# Side-chain swaps in a nanobody against RimM

A phenylalanine on a short helix, with an aspartate close by, is the landmark of this site on RimM, a ribosome maturation factor from Sphingomonadales. All structures and outcomes here are model predictions, and experiments might show different effects on binding.

Target sequence: MSDRSVTLAVIIGAHGVTGEVRLKLFTDGVDSLKAHKRFNDGALTLKSVRDGPNGAIARFAEIADRTAAERVRGTELTVPRDALPPLAEGEYYHADLIGLPAVSTEGEALGSVVAVENFGAGDVIEIERPTGKRFMVPMFAVPEWGERVVIDAAFVE

Starting nanobody (VHH), 122 residues: QVQLVESGGGSVQPGGSLRLSCVVSGYASGIAVHGWFRQVPGKGLEWVSGILVSKDRPYYADSVKGRFTISQDNAKNTVYLQMNSLKPEDTAMYYCAAIYFNNEYNEVPVYWGKGTQVTVSS

Predicted starting complex, target first:
Amino acid sequence: MSDRSVTLAVIIGAHGVTGEVRLKLFTDGVDSLKAHKRFNDGALTLKSVRDGPNGAIARFAEIADRTAAERVRGTELTVPRDALPPLAEGEYYHADLIGLPAVSTEGEALGSVVAVENFGAGDVIEIERPTGKRFMVPMFAVPEWGERVVIDAAFVE
Amino acid sequence: QVQLVESGGGSVQPGGSLRLSCVVSGYASGIAVHGWFRQVPGKGLEWVSGILVSKDRPYYADSVKGRFTISQDNAKNTVYLQMNSLKPEDTAMYYCAAIYFNNEYNEVPVYWGKGTQVTVSS
């Protein structure tokens, strides 16, 4: 039952003086947010969202002015996992990978996934060892994911 | 600066073969992965194959496994893609990429070639 929420965006600051907020999206665009009218177990009701120069710009019914918008900086927008479309084979949400334990194809425990990013040549995951050291792995070297990610031992640092 | 030049594209019949080459020049030191990507006009870029340079370990997309073979010749700074049993669905512009993993700065610089066209038609 825990971890049945998925983060789709984060509020990164106020936009203007009437309560709009700027979002960093973890999804493909504003249309994916429009599919969800309510976020955070109903605490946030999306009124509008549009593309902006430094991320999406959104209005929520509960955020009426700039002061309220600045107060919610850093708030993650979440929906229930069940509200997301079914994944095709080989697909994944970035949010589903972050936080997972990582193991190698040879069985070595490696730490956990701390980031998923795309630098122009497909997704790359970042693994943090218990020591705090980090290394990057392209997703094509990750043969399995689910409750954990499995890393081709050749990419282990 | 890193420069990549692809060659070996062309037209073939279904079931035919082509061998793509990618010559890397300039600052080539430290490449982690060479990759081949392809793009059909109007569609997104699709990863085809990669090779971990330091260990000569190849990787393939499911759609090309068993038909395509990636290899490298480090003495010539060249990466190859042998494409066998070509299908009309393999028709695309093919791009070579040099991918660097800069763990110190959390960066993944990627350098691209200009592409070479592969056309598979009856």
């Amino acid at each position: 039952m825990s971890d049945r929420s998925v983060t789709l965006a984060v509020i990164i600051g106020a936009h203007g003086v009437t309560g709009e907020v700027r979002l960093k999206l973890f999804t493909d665009g504003v249309d994916s947010l429009k599919a969800h009218k309510r976020f955070n177990d109903g605490a946030l009701t999306l009124k509008s969202v549009r593309d902006g120069p430094n991320g999406a710009i959104a209005r929520f019914a509960e955020i009426a002015d700039r002061t309220a918008a600045e107060r919610v900086r850093g708030t993650e927008l979440t929906v229930p996992r069940d509200a997301l479309p079914p994944l095709a084979e080989g697909e994944y949400y970035h949010a589903d990978l972050i936080g997972l334990p990582a193991v190698s194809t040879e069985g070595e425990a490696l730490g956990s996934v701390v980031a998923v990013e795309n630098f122009g040549a497909g997704d790359v995951i970042e693994i943090e060892r218990p020591t705090g050291k980090r290394f990057m792995v392209p997703m094509f070297a990750v043969p399995e994911w689910g409750e954990r990610v499995v890393i081709d031992a050749a990419f282990v640092e | 600066q890193v420069q990549l030049v692809e060659s070996g594209g062309g037209s073939v019949q279904p079931g035919g073969s082509l061998r793509l080459s990618c010559v890397v020049s300039g600052y080539a030191s430290g490449i982690a992965v060479h990759g081949w990507f392809r793009q059909v006009p109007g569609k997104g870029l699709e990863w085809v194959s990669g090779i971990l340079v330091s260990k000569d370990r190849p990787y393939y997309a499911d759609s090309v496994k068993g038909r395509f073979t990636i290899s490298q010749d480090n003495a010539k700074n060249t990466v190859y893609l042998q494409m066998n049993s070509l299908k009309p669905e393999d028709t695309a512009m093919y791009y070579c990429a040099a991918i660097y993993f800069n763990n110190e700065y959390n960066e993944v610089p990627v350098y691209w070639g200009k592409g070479t066209q592969v056309t598979v038609s009856s």

Numbering is sequential along each chain rather than following an antibody scheme. The starting nanobody meets the landmark, target Phe155, through all three of its CDR loops, while its framework rests against target Ala121 and Phe140. Each candidate carries one swap and is compared with the parent sequence, the best design so far.

## Y59F

Is the Y59F candidate predicted to bind more strongly than the parent sequence?

Result: No, far more weakly. Binder Tyr59, in CDR2, lies against target Phe140, Ala141, Asp152 and Phe155 and hydrogen-bonds to Asp152. Phenylalanine keeps the ring but lacks the hydroxyl, and the candidate has no reliable pose. That hydrogen bond probably helps anchor the loop.

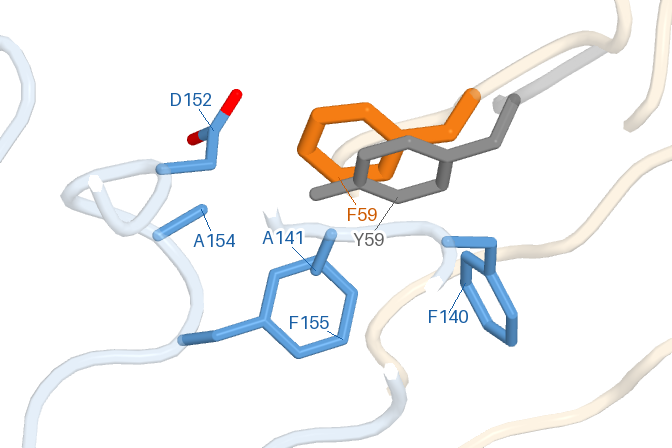
Y59F near target Phe140, Asp152 and Phe155, with the old side chain gray, the new one orange and target residues blue. Here and below, any dashes link polar atoms that lie close in one sampled model; the text counts only contacts that most of the models share.

## N103D

How does N103D affect recognition of the target?

Result: Predicted recognition suffers badly. Binder Asn103, in CDR3, hydrogen-bonds to target Glu157. Aspartate replaces an amide donor with a negative charge, which would likely repel the glutamate, and no dependable binding mode emerges.

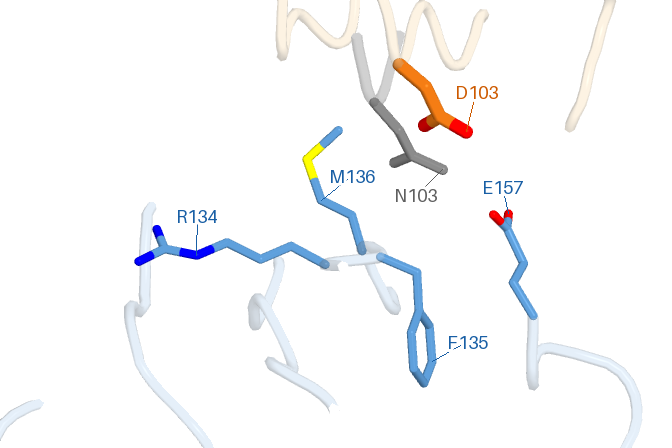
N103D laid onto the parent's pose, near target Phe135, Met136 and Glu157.

## E107Q

Before E107Q goes on the order sheet, does it hurt binding?

Result: Yes, predicted binding suffers. Binder Glu107, in CDR3, only grazes target Phe119 and Met136, yet removing its charge leaves the pose uncertain. Such faint contacts do not explain the loss.

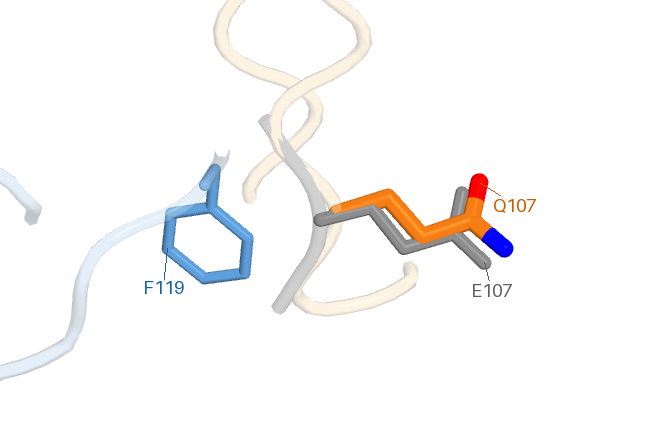
E107Q beside target Phe119.

## V33W

Is the V33W candidate a stronger binder than the parent sequence?

Result: No, it is predicted to be weaker. Binder Val33, in CDR1, nestles against target Phe140 and Phe155. With tryptophan, the nanobody cannot be placed with confidence, perhaps because the indole is too bulky for the space beside those rings.

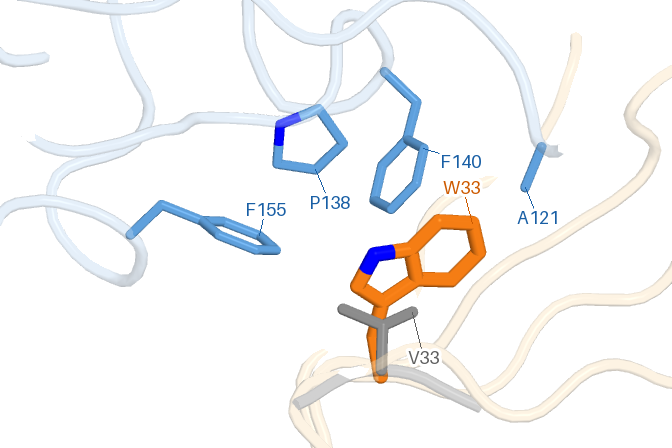
V33W near target Pro138, Phe140 and Phe155.

## Y59K

What does Y59K do to recognition?

Result: Modelled recognition suffers greatly, and the pose is unresolved. Lysine could in principle pair with target Asp152, but it gives up the binder's flat ring against target Phe140 and Phe155. A flexible, charged chain seems a poor substitute for a ring that also holds a hydrogen-bond donor in place.

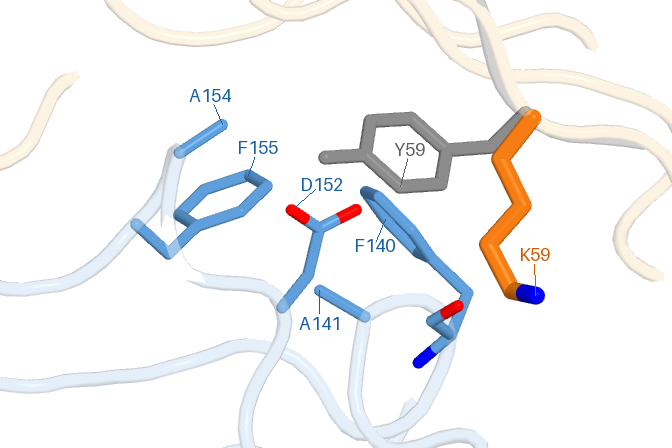
Y59K laid onto the parent's pose, near target Phe140, Asp152 and Phe155.

## N106S

Would ordering N106S cost any binding?

Result: Yes, a great deal in the prediction. Binder Asn106, in CDR3, merely brushes target Phe119, Glu126 and Met136, and the serine candidate has no trustworthy pose. A shorter side chain may fall out of reach of this patch, though the old contacts hardly account for so large a loss.

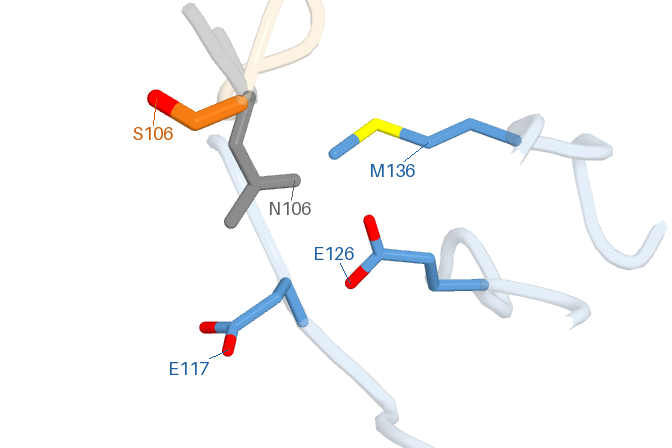
N106S near target Glu117, Glu126 and Met136.

## L52F

Does L52F make a stronger binder than the parent sequence?

Result: No, its predicted binding is far weaker. Binder Leu52, in CDR2, sits against Ala154 and Phe155 on the target helix. Phenylalanine is also hydrophobic, but the candidate finds no convincing fit, suggesting that the larger, rigid ring has the wrong shape for this spot.

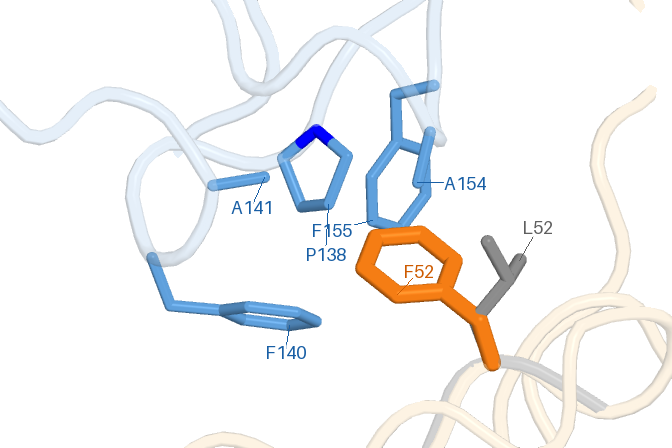
L52F laid onto the parent's pose, near target Phe140, Ala154 and Phe155.

## L52V

How well is the target recognised after L52V?

Result: Predicted recognition suffers, and the pose is again in doubt. Valine is shorter than the binder's leucine and may not reach target Ala154 and Phe155 as well. Losses with both a larger and a smaller side chain point to a close match of shape.

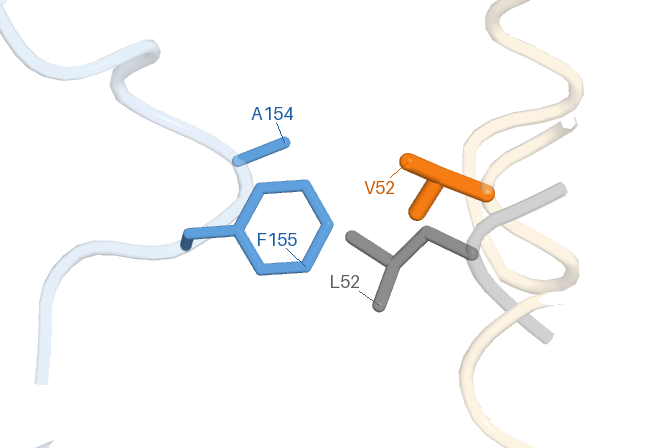
L52V beside target Ala154 and Phe155.

## Y59D

Before Y59D is ordered, is there any harm to binding?

Result: Yes, computed binding falls sharply, with no credible pose. Aspartate removes the binder's ring from target Phe140 and Phe155 and puts a negative charge near target Asp152. Together, the swaps at position 59 suggest a need for both ring and hydroxyl.

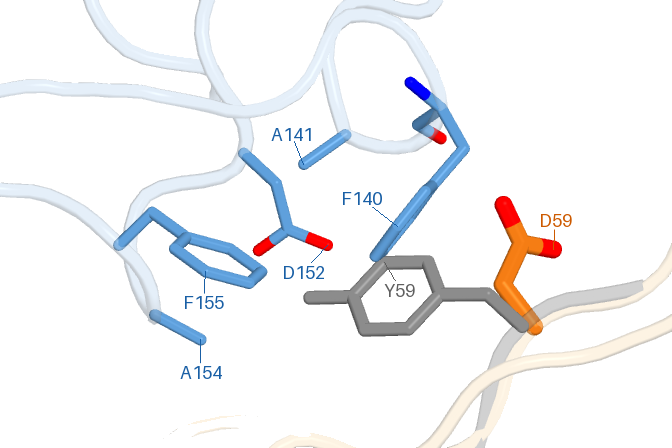
Y59D laid onto the parent's pose, near target Phe140, Asp152 and Phe155.

## V108F

Is the V108F candidate stronger than the parent sequence?

Result: No, it is expected to bind much more weakly. Binder Val108, in CDR3, tucks against a hydrophobic patch of target Phe119, Val124 and Met136. Phenylalanine suits that chemistry but probably crowds the patch, and the model settles on no clear arrangement.

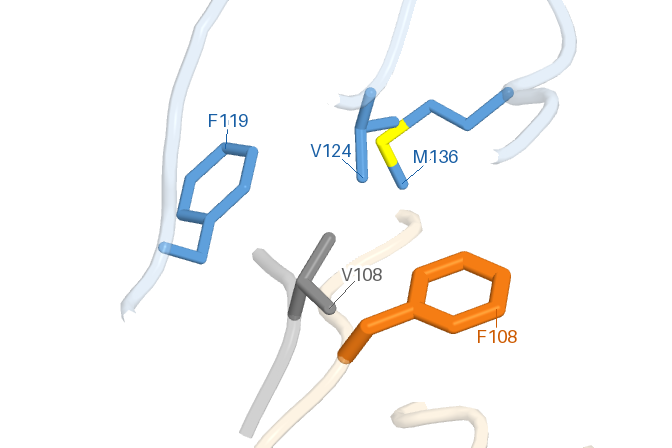
V108F laid onto the parent's pose, near target Phe119, Val124 and Met136.

## N106G

What is the effect of N106G on recognition?

Result: Predicted recognition suffers severely, and the placement is unreliable. Glycine leaves binder position 106 no side chain to offer target Phe119, Glu126 or Met136, and it may loosen CDR3. As with serine, the light original contacts leave the size of the effect unexplained.

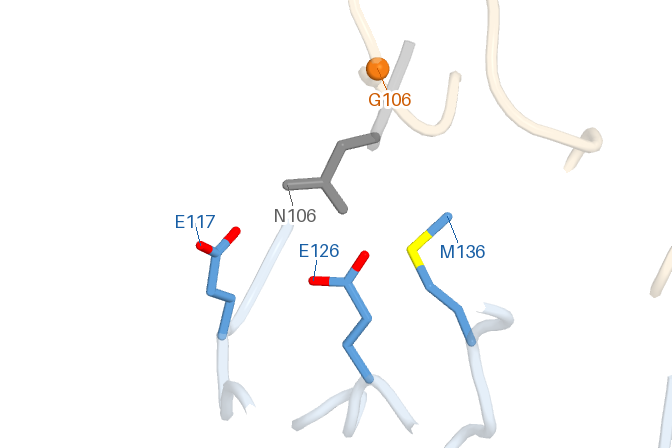
N106G laid onto the parent's pose, near target Glu117, Glu126 and Met136.

## N106H

If N106H goes on the order sheet, does binding suffer?

Result: No, the swap is predicted to help. Where the binder's asparagine only skimmed the surface, His106 hydrogen-bonds to target Glu117 and Glu126 and lies against Glu117 and Phe119. The imidazole plausibly supplies reach that serine and glycine lack, with donors suited to carboxylates and a flat face for packing. N106H joins the parent sequence.

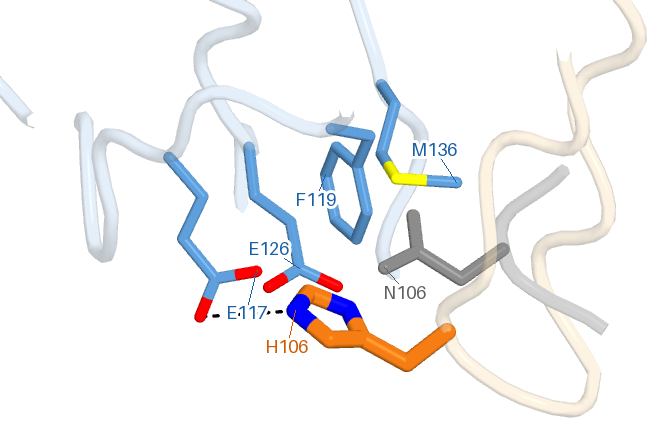
N106H near target Glu117, Phe119, Glu126 and Met136.

## V108K

Does the V108K candidate bind more strongly than the parent sequence, which now carries His106?

Result: No, far more weakly in the model. In this parent, binder Val108 rests on target Phe119 and Met136. Lysine brings a long, charged chain to a nonpolar surface, a likely mismatch of size and chemistry, and no firm pose is found.

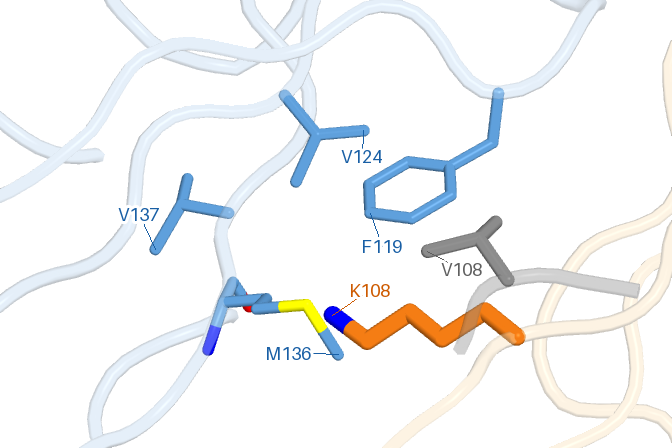
V108K laid onto the parent's pose, near target Phe119, Val124 and Met136.

## V108L

How does recognition respond to V108L?

Result: It is predicted to suffer greatly, with the pose left uncertain. Leucine keeps binder position 108 hydrophobic opposite target Phe119 and Met136, but is one carbon larger and branches farther from the backbone. Every replacement tried here is bigger than valine, so limited room is a plausible common cause.

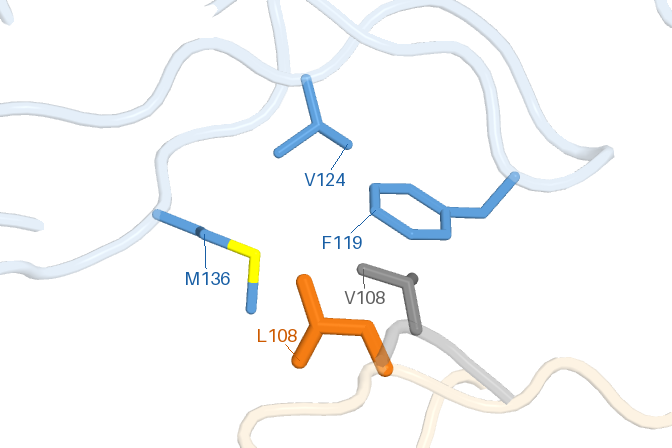
V108L laid onto the parent's pose, near target Phe119, Val124 and Met136.

## R57K

Before ordering R57K, should we expect it to hurt binding?

Result: No, predicted binding improves. Binder Arg57, in CDR2, both leans on target Asp152 and forms a salt bridge with it. Lysine keeps the salt bridge without the packing. Its smaller charged tip may fit more easily, but the contacts alone do not explain the gain. R57K is carried forward alongside N106H.

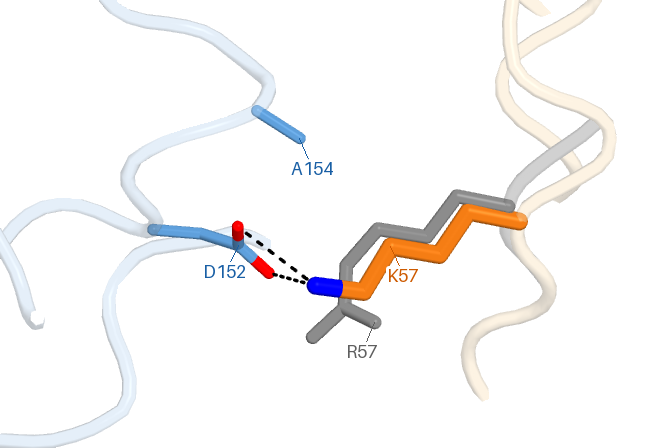
R57K beside target Asp152 and Ala154.

## A32P

Is the A32P candidate a stronger binder than the parent sequence?

Result: Yes, it is predicted to be stronger. Neither alanine nor proline at binder position 32, in CDR1, touches the target consistently, so the effect is probably indirect: proline restricts the backbone and may steady a useful loop shape. Elsewhere, binder Ile31 gains contact with target Glu157, and binder Phe101 with target Val124 and Met136. Binder Asn103 loses its hydrogen bond to target Glu157, and binder Trp112 its contact with target Ala121. The swap is kept.

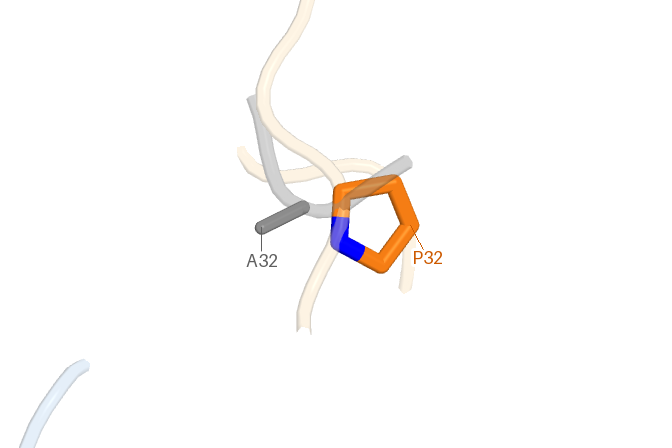
A32P, with no target residue close enough to be drawn.

## What this target wants from a binder

The best design combines A32P, R57K and N106H. It is predicted to bind far better than the starting nanobody, and its interface is modelled with confidence.

Final sequence: QVQLVESGGGSVQPGGSLRLSCVVSGYASGIPVHGWFRQVPGKGLEWVSGILVSKDKPYYADSVKGRFTISQDNAKNTVYLQMNSLKPEDTAMYYCAAIYFNNEYHEVPVYWGKGTQVTVSS

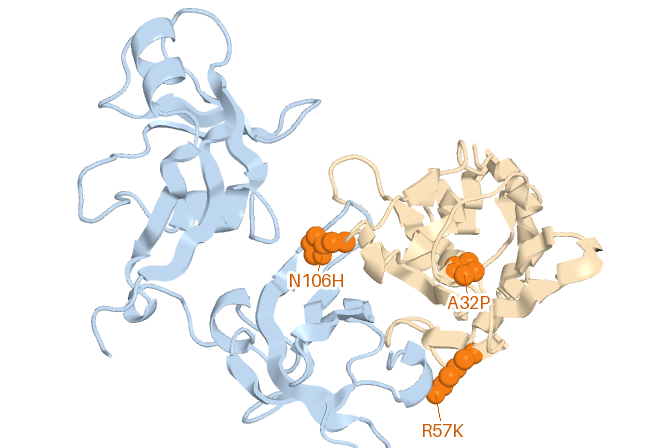
The final complex, with the target pale blue, the binder pale orange and the side chains changed by A32P, R57K and N106H as orange spheres.

The predictions favor closely fitted hydrophobic side chains on the target's nonpolar patches. Binder Val33 meets target Phe140 and Phe155, binder Leu52 meets target Ala154 and Phe155, and binder Val108 meets target Phe119 and Met136. Other supporting contacts are untested by swaps: binder Phe101 on target Val124, Met136 and Pro138, binder Trp47 on target Phe140, and binder Phe37, Ile99 and Val110 around target Ala121.

Opposite the target's acidic residues, the predictions favor donors and positive charge. Binder Tyr59 offers target Asp152 a hydroxyl while its ring covers the neighbouring nonpolar surface, and binder Lys57 supplies the salt bridge. Binder His106 retains its hydrogen bond to target Glu126 in the final design. The neutral amide of binder Asn103 is preferred to aspartate, and that residue now lies against target Phe135 and hydrogen-bonds to the backbone of Met136. At the edge of the interface, binder Pro32 and Glu107 are favored despite little or no direct contact.

The predictions argue against extra bulk at binder positions 33, 52 and 108, shorter side chains at 52 and 106, aspartate facing the target's carboxylates, and giving up either the ring or the hydroxyl of Tyr59.